A lone histidine stands out on a patch of helices otherwise rich in leucine, valine and methionine. The patch belongs to an ATP-binding cassette domain-containing protein from Bacillales, and the sequence here may be just one domain of it. The binder is a nanobody of 125 residues.

Target: HKTIEDNVAFGLKMQKVGKKKRLNAARSMLDHVGLSGFGRRFPEELSGGQQQRVALARALVANPRVLLMDEPFSALDKKKKKQR

Starting binder: EVQLVESGGGLVEAGGSLRLSCVASGLTSDLVIMAWFRQVPGQEREFVSHINVVIGDTYYADSVKGRFTISRDNAKNAMYLQMNELKPDDTAVYYCAALTLERLLRRGRGSTAFWGQGTQVTVSS

Backbone model:
Amino acid sequence: HKTIEDNVAFGLKMQKVGKKKRLNAARSMLDHVGLSGFGRRFPEELSGGQQQRVALARALVANPRVLLMDEPFSALDKKKKKQR
Amino acid sequence: EVQLVESGGGLVEAGGSLRLSCVASGLTSDLVIMAWFRQVPGQEREFVSHINVVIGDTYYADSVKGRFTISRDNAKNAMYLQMNELKPDDTAVYYCAALTLERLLRRGRGSTAFWGQGTQVTVSS
């Protein structure tokens, strides 16, 4: 029964970031992904598209290095390099 | 049309400093991550540094940690790389890259980042 902002801040909690600081970071990221004011809601209140934005916010708050090394940058130049 | 334009490259002696700039224009979606990569001809592109523009966190490749500092102008869609204690091994073309919210939410399309044209950094002995 965790709120959306608690879910987004989970990785920072595991890194021992204080509650006020981690919830402020989570709210900032939720605002950025277009879910301003959704922090107090629960996951079952969200559409599939909104849940995708929450998942993105969660990844960006805690593990941005992993996100950069996985898909977005690793596939970047295939189209340009392979174009004939 | 999103464009990233790098500047600030050049020739510098070992031990010297350079400051690279990257300016983004034509954005239709919020920036989320900006990054620097570099490439030596004949080699694969190498990660240098990135900044999460929402929360301000920064990350560095081990080879540049302690010598390079990435930063951003909050009032502009601009990013900087301060390069100190430069070594001949830092010689490369430096590329700016950016991920927007729309691109990060898009799936199954391959490349999701925007790239600049690159700026040459040459470090002589």
């Amino acid at each position: 029964h965790k709120t959306i902002e608690d879910n987004v801040a989970f990785g920072l909690k595991m890194q021992k970031v204080g509650k006020k600081k981690r919830l402020n970071a989570a709210r900032s990221m939720l605002d950025h992904v277009g879910l301003s004011g959704f922090g107090r809601r629960f996951p079952e209140e969200l559409s599939g598209g909104q849940q995708q934005r929450v998942a993105l916010a969660r990844a960006l708050v805690a593990n941005p290095r992993v996100l950069l090394m996985d898909e977005p940058f690793s596939a970047l130049d295939k189209k340009k390099k392979k174009q004939r | 049309e999103v464009q990233l334009v790098e500047s600030g490259g050049g020739l510098v002696e070992a031990g010297g400093s350079l400051r690279l700039s990257c300016v983004a224009s034509g954005l239709t979606s919020d920036l989320v991550i900006m990054a620097w990569f570099r490439q030596v001809p004949g080699q694969e592109r190498e990660f240098v540094s990135h900044i999460n523009v929402v929360i301000g966190d920064t990350y560095y490749a081990d080879s540049v940690k302690g010598r390079f500092t990435i930063s951003r102008d909050n009032a502009k869609n601009a990013m900087y790389l301060q390069m100190n204690e430069l070594k001949p091994d830092d010689t490369a073309v430096y590329y700016c890259a950016a991920l927007t919210l729309e691109r990060l939410l898009r799936r199954g399309r391959g490349s999701t980042a925007f790239w600049g044209q690159g700026t040459q950094v040459t470090v002589s002995s």

Numbering runs sequentially along each chain and follows no antibody scheme. The histidine is the target's H32, and the starting binder lies across it and the target's L56, L60, P64 and L68. Every change is made to the binder, and each trial is compared with the best design so far. All structures and outcomes are computed from a modelled interface, and none is measured.

Trial 1 is D57N/T112L. D57 in CDR2 only grazes the target's V61, and T112 in CDR3 grazes its P72. Predicted binding is enhanced, and both changes are carried forward. L112 packs against the target's P72 and F73, while N57 stays peripheral. The pose shifts, adding contacts with the target's P64, L67 and L68. More hydrophobic packing is a plausible cause, though neither change is tested alone.

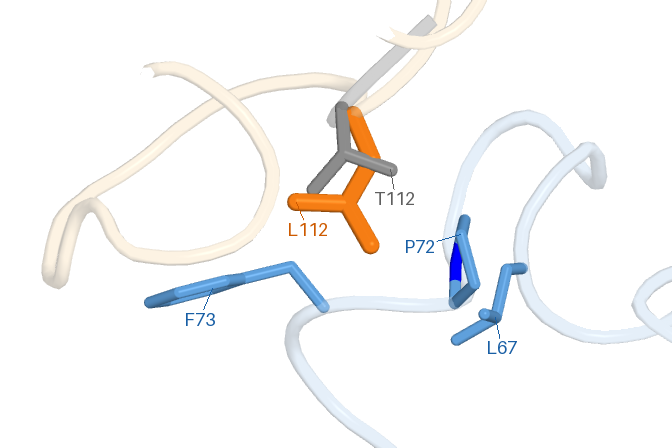
T112L near the target's L67, P72 and F73, with the old binder laid onto the new pose, the old side chain gray, the new one orange and target residues blue. In every panel, a dashed line is a polar contact in that particular model; the text counts only contacts that most of the models share.

Trial 2 makes D30F/I33L in CDR1, where D30 rests on the target's H32 and I33 on its L60, P64 and L68. Modelled binding gets worse, so the pair is dropped. F30 still meets the histidine, but the pose shifts and L33 loses the target's L60. Either change could be responsible.

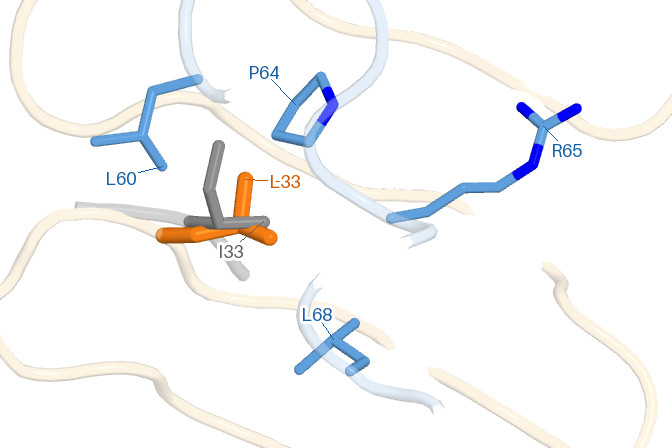
I33L beside the target's L60, P64, R65 and L68.

Trial 3 is I55Q/R107E/S111N. I55 in CDR2 packs against the target's A25 and V61. In CDR3, R107 sits near the target's like-charged R84, and S111 brushes its D70. This variant is predicted to bind far more loosely and is discarded. It has no reliable pose to inspect, but a polar glutamine may be a poor fit for the hydrophobic spot isoleucine fills.

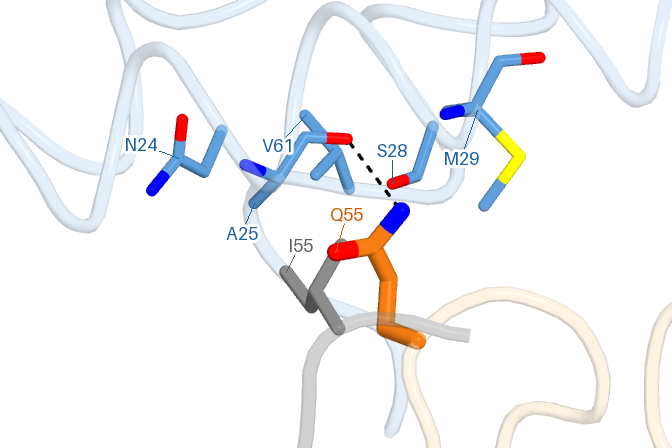
I55Q with the target's A25, S28, M29 and V61.

Trial 4 is V54L/R107G/L112P. V54 in CDR2 nestles against the target's S28, M29 and H32, R107 is near its R84, and L112 covers its P72 and F73. Association is disfavored in the model, and nothing is kept. L54 loses the target's S28, and neither G107 nor P112 holds a contact. The binder shifts, gaining other contacts with the target's F73 but losing some at H32, P64 and R65. Lost packing probably contributes.

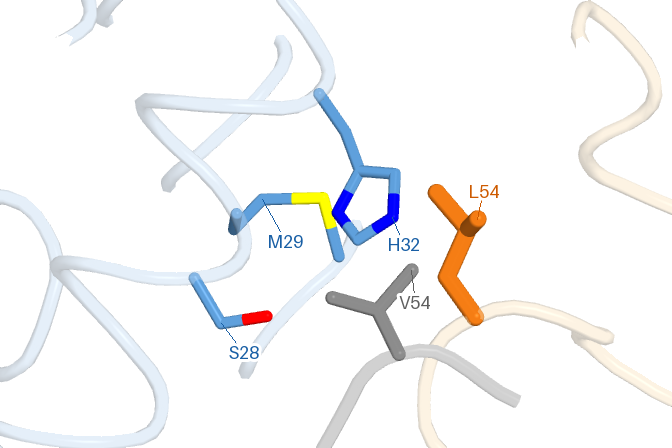
V54L against the target's S28, M29 and H32.

Trial 5 pairs R107E/G108I, replacing the arginine near the target's R84 and a glycine that skims its F73. Predicted binding is steady, and the best design so far stands. Neither new residue finds a lasting partner, so reversing the charge yields no salt bridge. This also suggests that R107E alone does not explain trial 3.

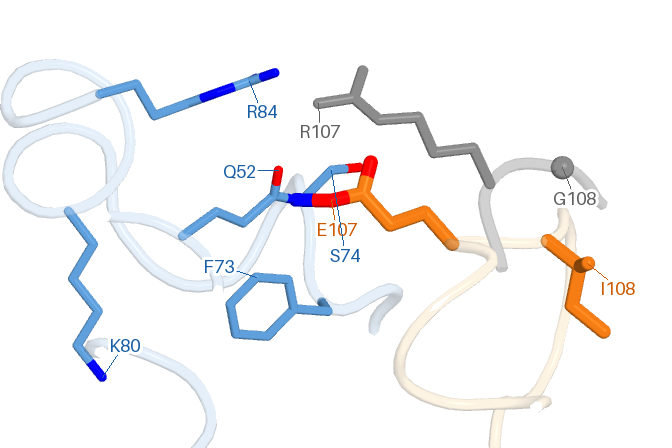
R107E/G108I with the target's F73, K80 and R84.

Trial 6 is I33M/L99I/L101I. I33 touches the target's L60, P64 and L68, while in CDR3, L99 lies on its L67 and L68 and L101 on its H32 and V33. Computed binding weakens, and the set is dropped. The pose is too uncertain to read. All three residues stay hydrophobic, so side-chain shape may matter at one or more of these positions.

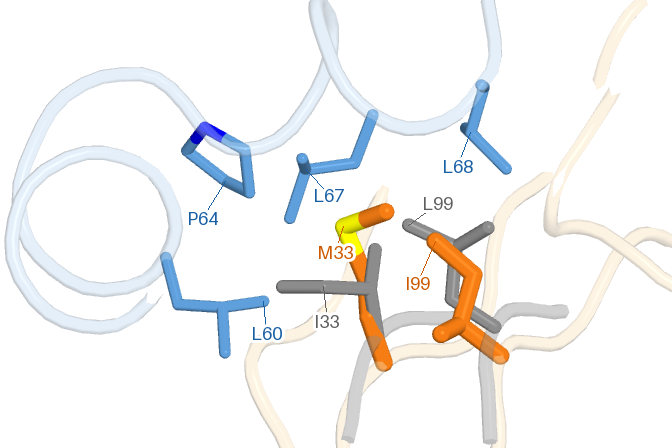
I33M and L99I with the target's L60, P64, L67 and L68.

Trial 7 changes the binder by D30V/G108R/A113I. D30 leans on the target's H32, and G108 and A113 just reach its F73 and L68, respectively. Predicted binding is impaired, and the changes are left behind. V30 keeps the histidine contact, R108 finds no steady partner, and I113 now packs against the target's L68. These contacts do not explain the loss.

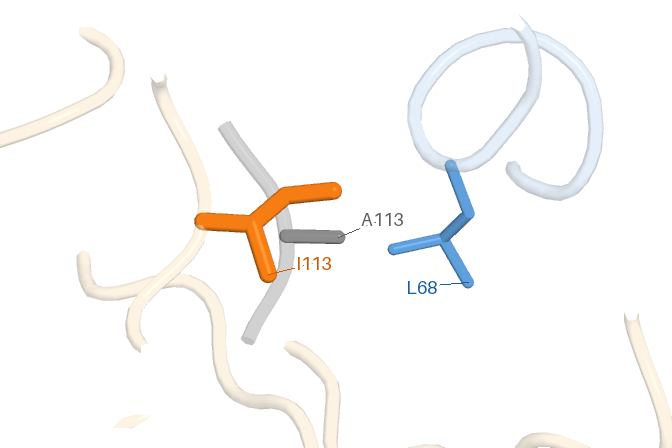
A113I next to the target's L68.

Trial 8 is L99I/L101W/L105P, replacing CDR3 leucines that cover the target's L67 and L68, H32 and V33, and R53 and L56, in that order. Binding gets far worse in the prediction, and none is retained. No trustworthy pose emerges. Tryptophan may be too bulky, and proline may distort the loop. L99I, shared with trial 6, is also a suspect.

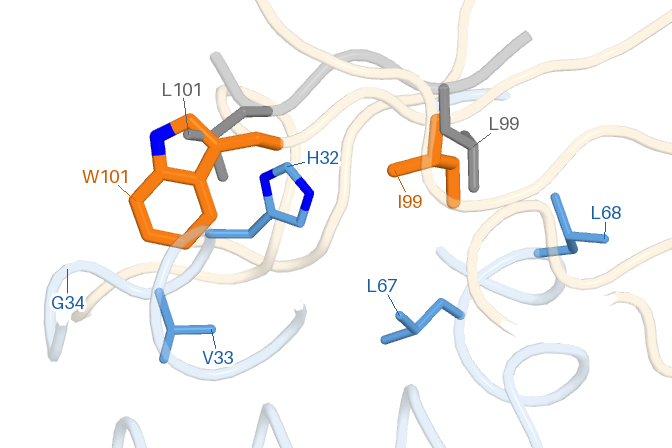
L101W and L99I with the target's H32, V33, L67 and L68.

Trial 9 is I33V alone, shortening the side chain that spans the target's L60, P64 and L68. The variant is expected to bind about as tightly as the best design so far, which stays in place. Of those partners the valine keeps only P64, while the binder's L112 picks up the target's L67. The full reach of isoleucine appears dispensable.

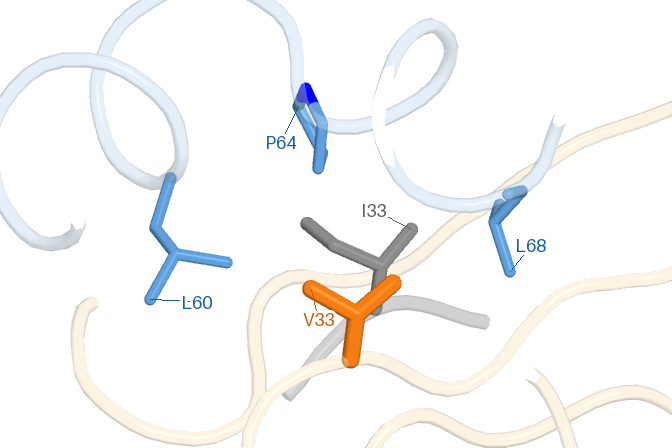
I33V near the target's L60, P64 and L68.

Trial 10 is G110P/S111T/A113D, at CDR3 positions that only brush the target's F73, D70 and L68, respectively. The modelled association is favored, and all three are carried forward. The pose shifts and P110 packs against the target's L60, while T111 and D113 make no steady contact. The binder's I33 lets go of the target's P64 and L68, and its F47 leaves the target's R65. Proline may stiffen the loop while adding hydrophobic contact, but its share of the gain is not isolated.

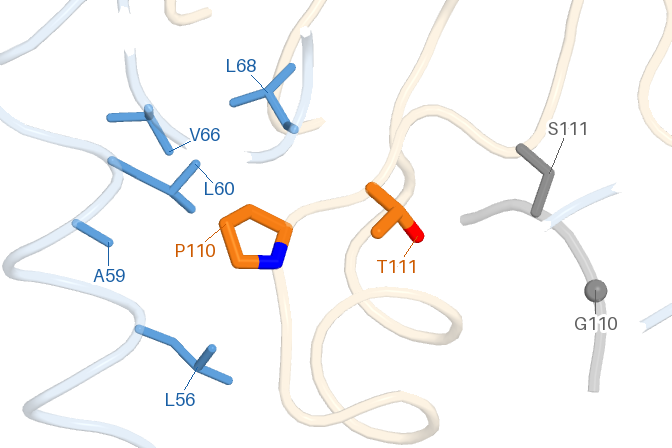
G110P and S111T with the target's L56, A59, L60 and L68, the old binder laid onto the new pose.

Trial 11 is R103N, at a CDR3 position with no regular partner on the target. Computed binding is unchanged, and the arginine stays. Asparagine makes no steady contact either, which probably explains why removing the charge matters so little.

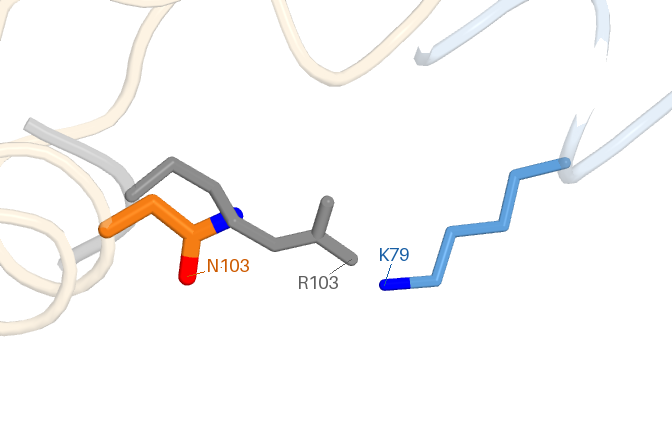
R103N with the target's K79.

Trial 12 is V32S in CDR1, where the valine packs against the target's L60. Predicted binding improves greatly, and the change is carried forward. The binder's S32 hydrogen-bonds to the target's H32. Nearby, the binder's D30 comes off that histidine, and its I55 trades the target's V61 for M29. The gain belongs to this single change, most likely because a small hydroxyl side chain gives the imidazole ring a polar partner that valine cannot.

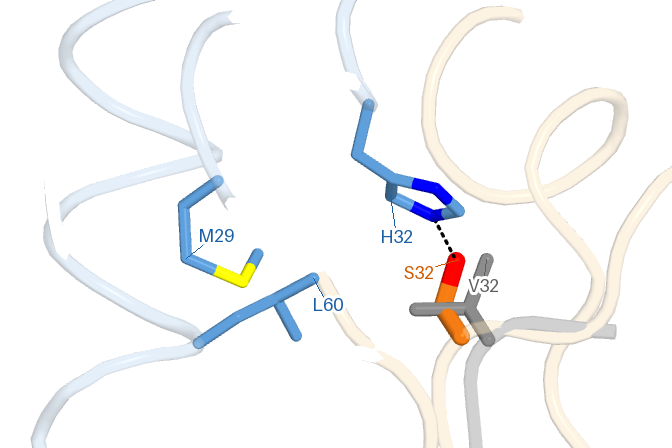
V32S with the target's M29, H32 and L60.

Trial 13 changes the binder by T111S/L112A. By now T111 grazes the target's D70, and L112 has no steady contact. The model predicts impaired binding, so both are dropped. S111 skims the target's L67 and L68, and A112 its L68 and D70. Such light contacts do not account for the result, and the larger side chains may instead help shape the loop.

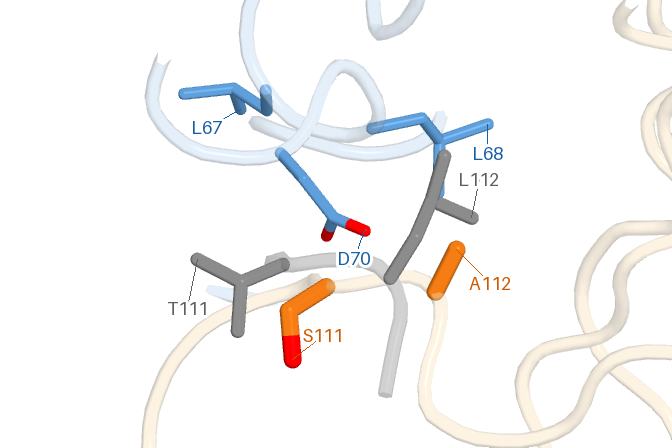
T111S/L112A near the target's L67, L68 and D70.

Trial 14 tests I33M alone, with I33 now resting on the target's L60. Predicted binding stays where it was, and isoleucine is retained. Methionine reaches the target's P64 and L68 instead, and the binder's S32 adds packing against the target's H32. As in trial 9, the position seems to accept different hydrophobic side chains.

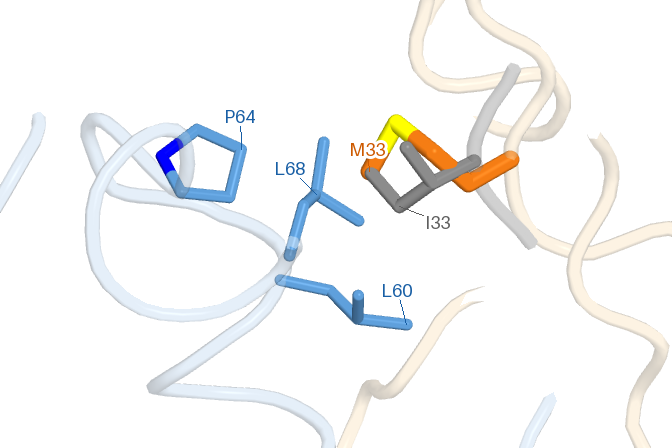
I33M with the target's L60, P64 and L68.

Trial 15 is I55L/L99P/L104F. I55 packs against the target's A25 and M29, L99 grazes its L60, and L104 in CDR3 covers its L56 and L60. This binder is modelled as binding far more loosely and is set aside. L55 adds the target's V61, but P99 has no lasting contact and F104 keeps only the target's L56. In the shifted pose, the target's H32 loses the serine hydrogen bond and the packing from the binder's L101. A new bond from the backbone of the binder's L31 to that histidine apparently does not compensate.

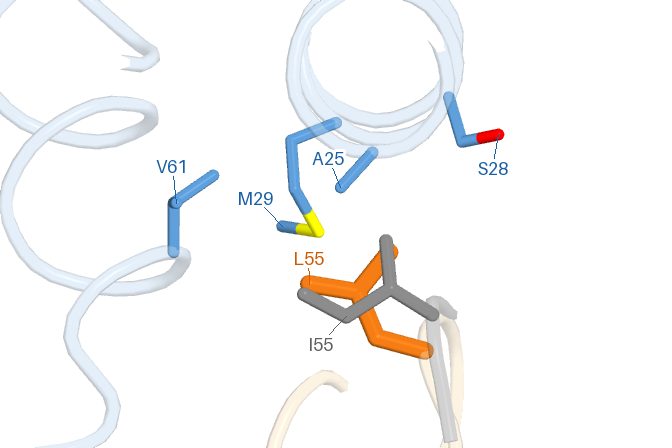
I55L with the target's A25, S28, M29 and V61.

Trial 16 is V54A, trimming the valine seated against the target's S28, M29 and H32. Association is predicted to be disfavored, so valine stays. Alanine keeps the target's M29 and H32 but loses S28, as leucine does in trial 4. Valine's compact, branched shape seems to fit better than either, though only alanine is tested alone.

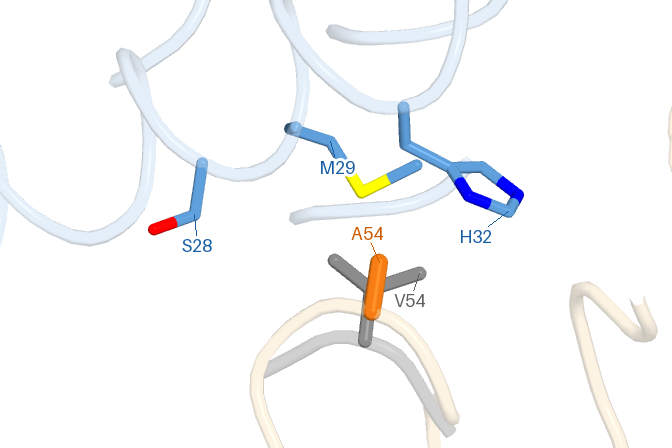
V54A against the target's S28, M29 and H32.

Trial 17 is H50M/L104V. H50 in CDR2 lies on the target's P64 and L68, and L104 on its L56 and L60. Computed binding is lower, and the pair is dropped. M50 loses the target's L68, while V104 keeps both partners. The pose shifts, taking the binder's I55 off the target's M29. The lost packing may outweigh new contacts with the target's A59 and L60.

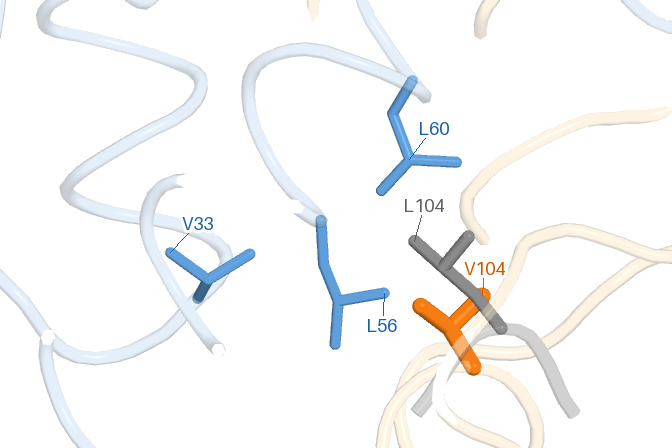
L104V with the target's V33, L56 and L60.

Trial 18 is L31Y/Y59F/P110D. L31 in CDR1 brushes the target's H32, Y59 in CDR2 hydrogen-bonds to the backbone of its V61, and P110 packs against its L60 and L67. Predicted binding weakens sharply, and none is kept. Y31 remains marginal. F59 lies on the target's A62, N63 and P64 but has no hydroxyl for the bond, although the binder's N57 takes up a bond to the V61 backbone as the pose shifts. D110 only grazes the target's L67 and D70. Putting a charge beside leucines and an aspartate is a likely cost, and the missing hydroxyl may add to it.

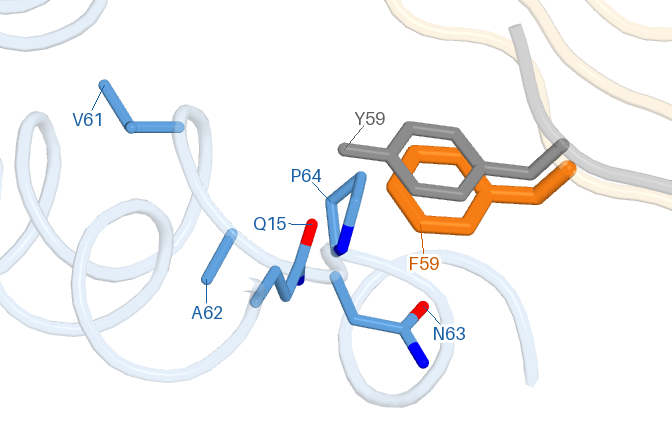
Y59F with the target's V61, A62, N63 and P64.

The best design overall comes from trial 12 and carries V32S/D57N/G110P/S111T/T112L/A113D. It is predicted to bind far better than the starting binder, with a confidently modelled interface.

Final binder: EVQLVESGGGLVEAGGSLRLSCVASGLTSDLSIMAWFRQVPGQEREFVSHINVVIGNTYYADSVKGRFTISRDNAKNAMYLQMNELKPDDTAVYYCAALTLERLLRRGRPTLDFWGQGTQVTVSS

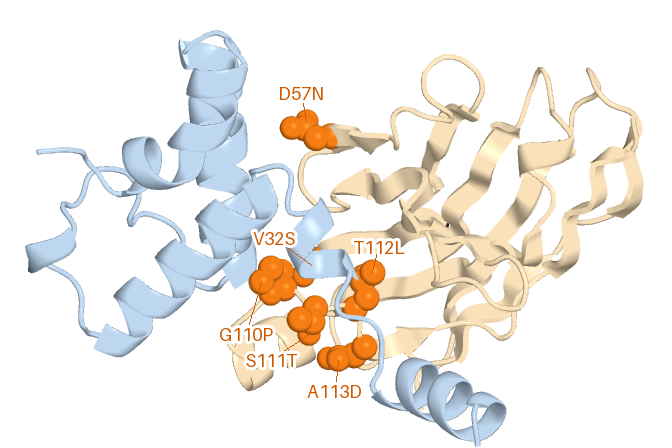
The whole final complex, with the target pale blue, the binder pale orange and the side chains that differ from the start as orange spheres.

The predictions favor a binder that covers this target's hydrophobic helices and offers its histidine a small polar partner. The clearest preferences are serine at binder position 32, bonded to the target's H32, and valine at 54, fitted against its S28, M29 and H32. The binder's N52 and Y59 hydrogen-bond to the backbone of the target's L60 and V61, so their polar groups look worth keeping.

On the weaker evidence of combined changes, the model favors isoleucine at binder position 55 over the target's A25 and M29, and histidine at 50 over its P64 and L68. It also favors leucines at 101, 104 and 105 along the target's H32, V33, R53, L56 and L60, and proline at 110 against its L60 and L67. In the framework, F37 and F47 cover the target's M69. Binder position 33 accepts isoleucine, valine or methionine, and changes to the arginines at 103 and 107 bring no predicted gain.

The designs that fare worst in the predictions put polar or charged residues at binder positions 55 or 110, or aromatics and prolines in place of the CDR3 leucines at 99, 101, 104 and 105. Those changes are best avoided, though each is seen only alongside others.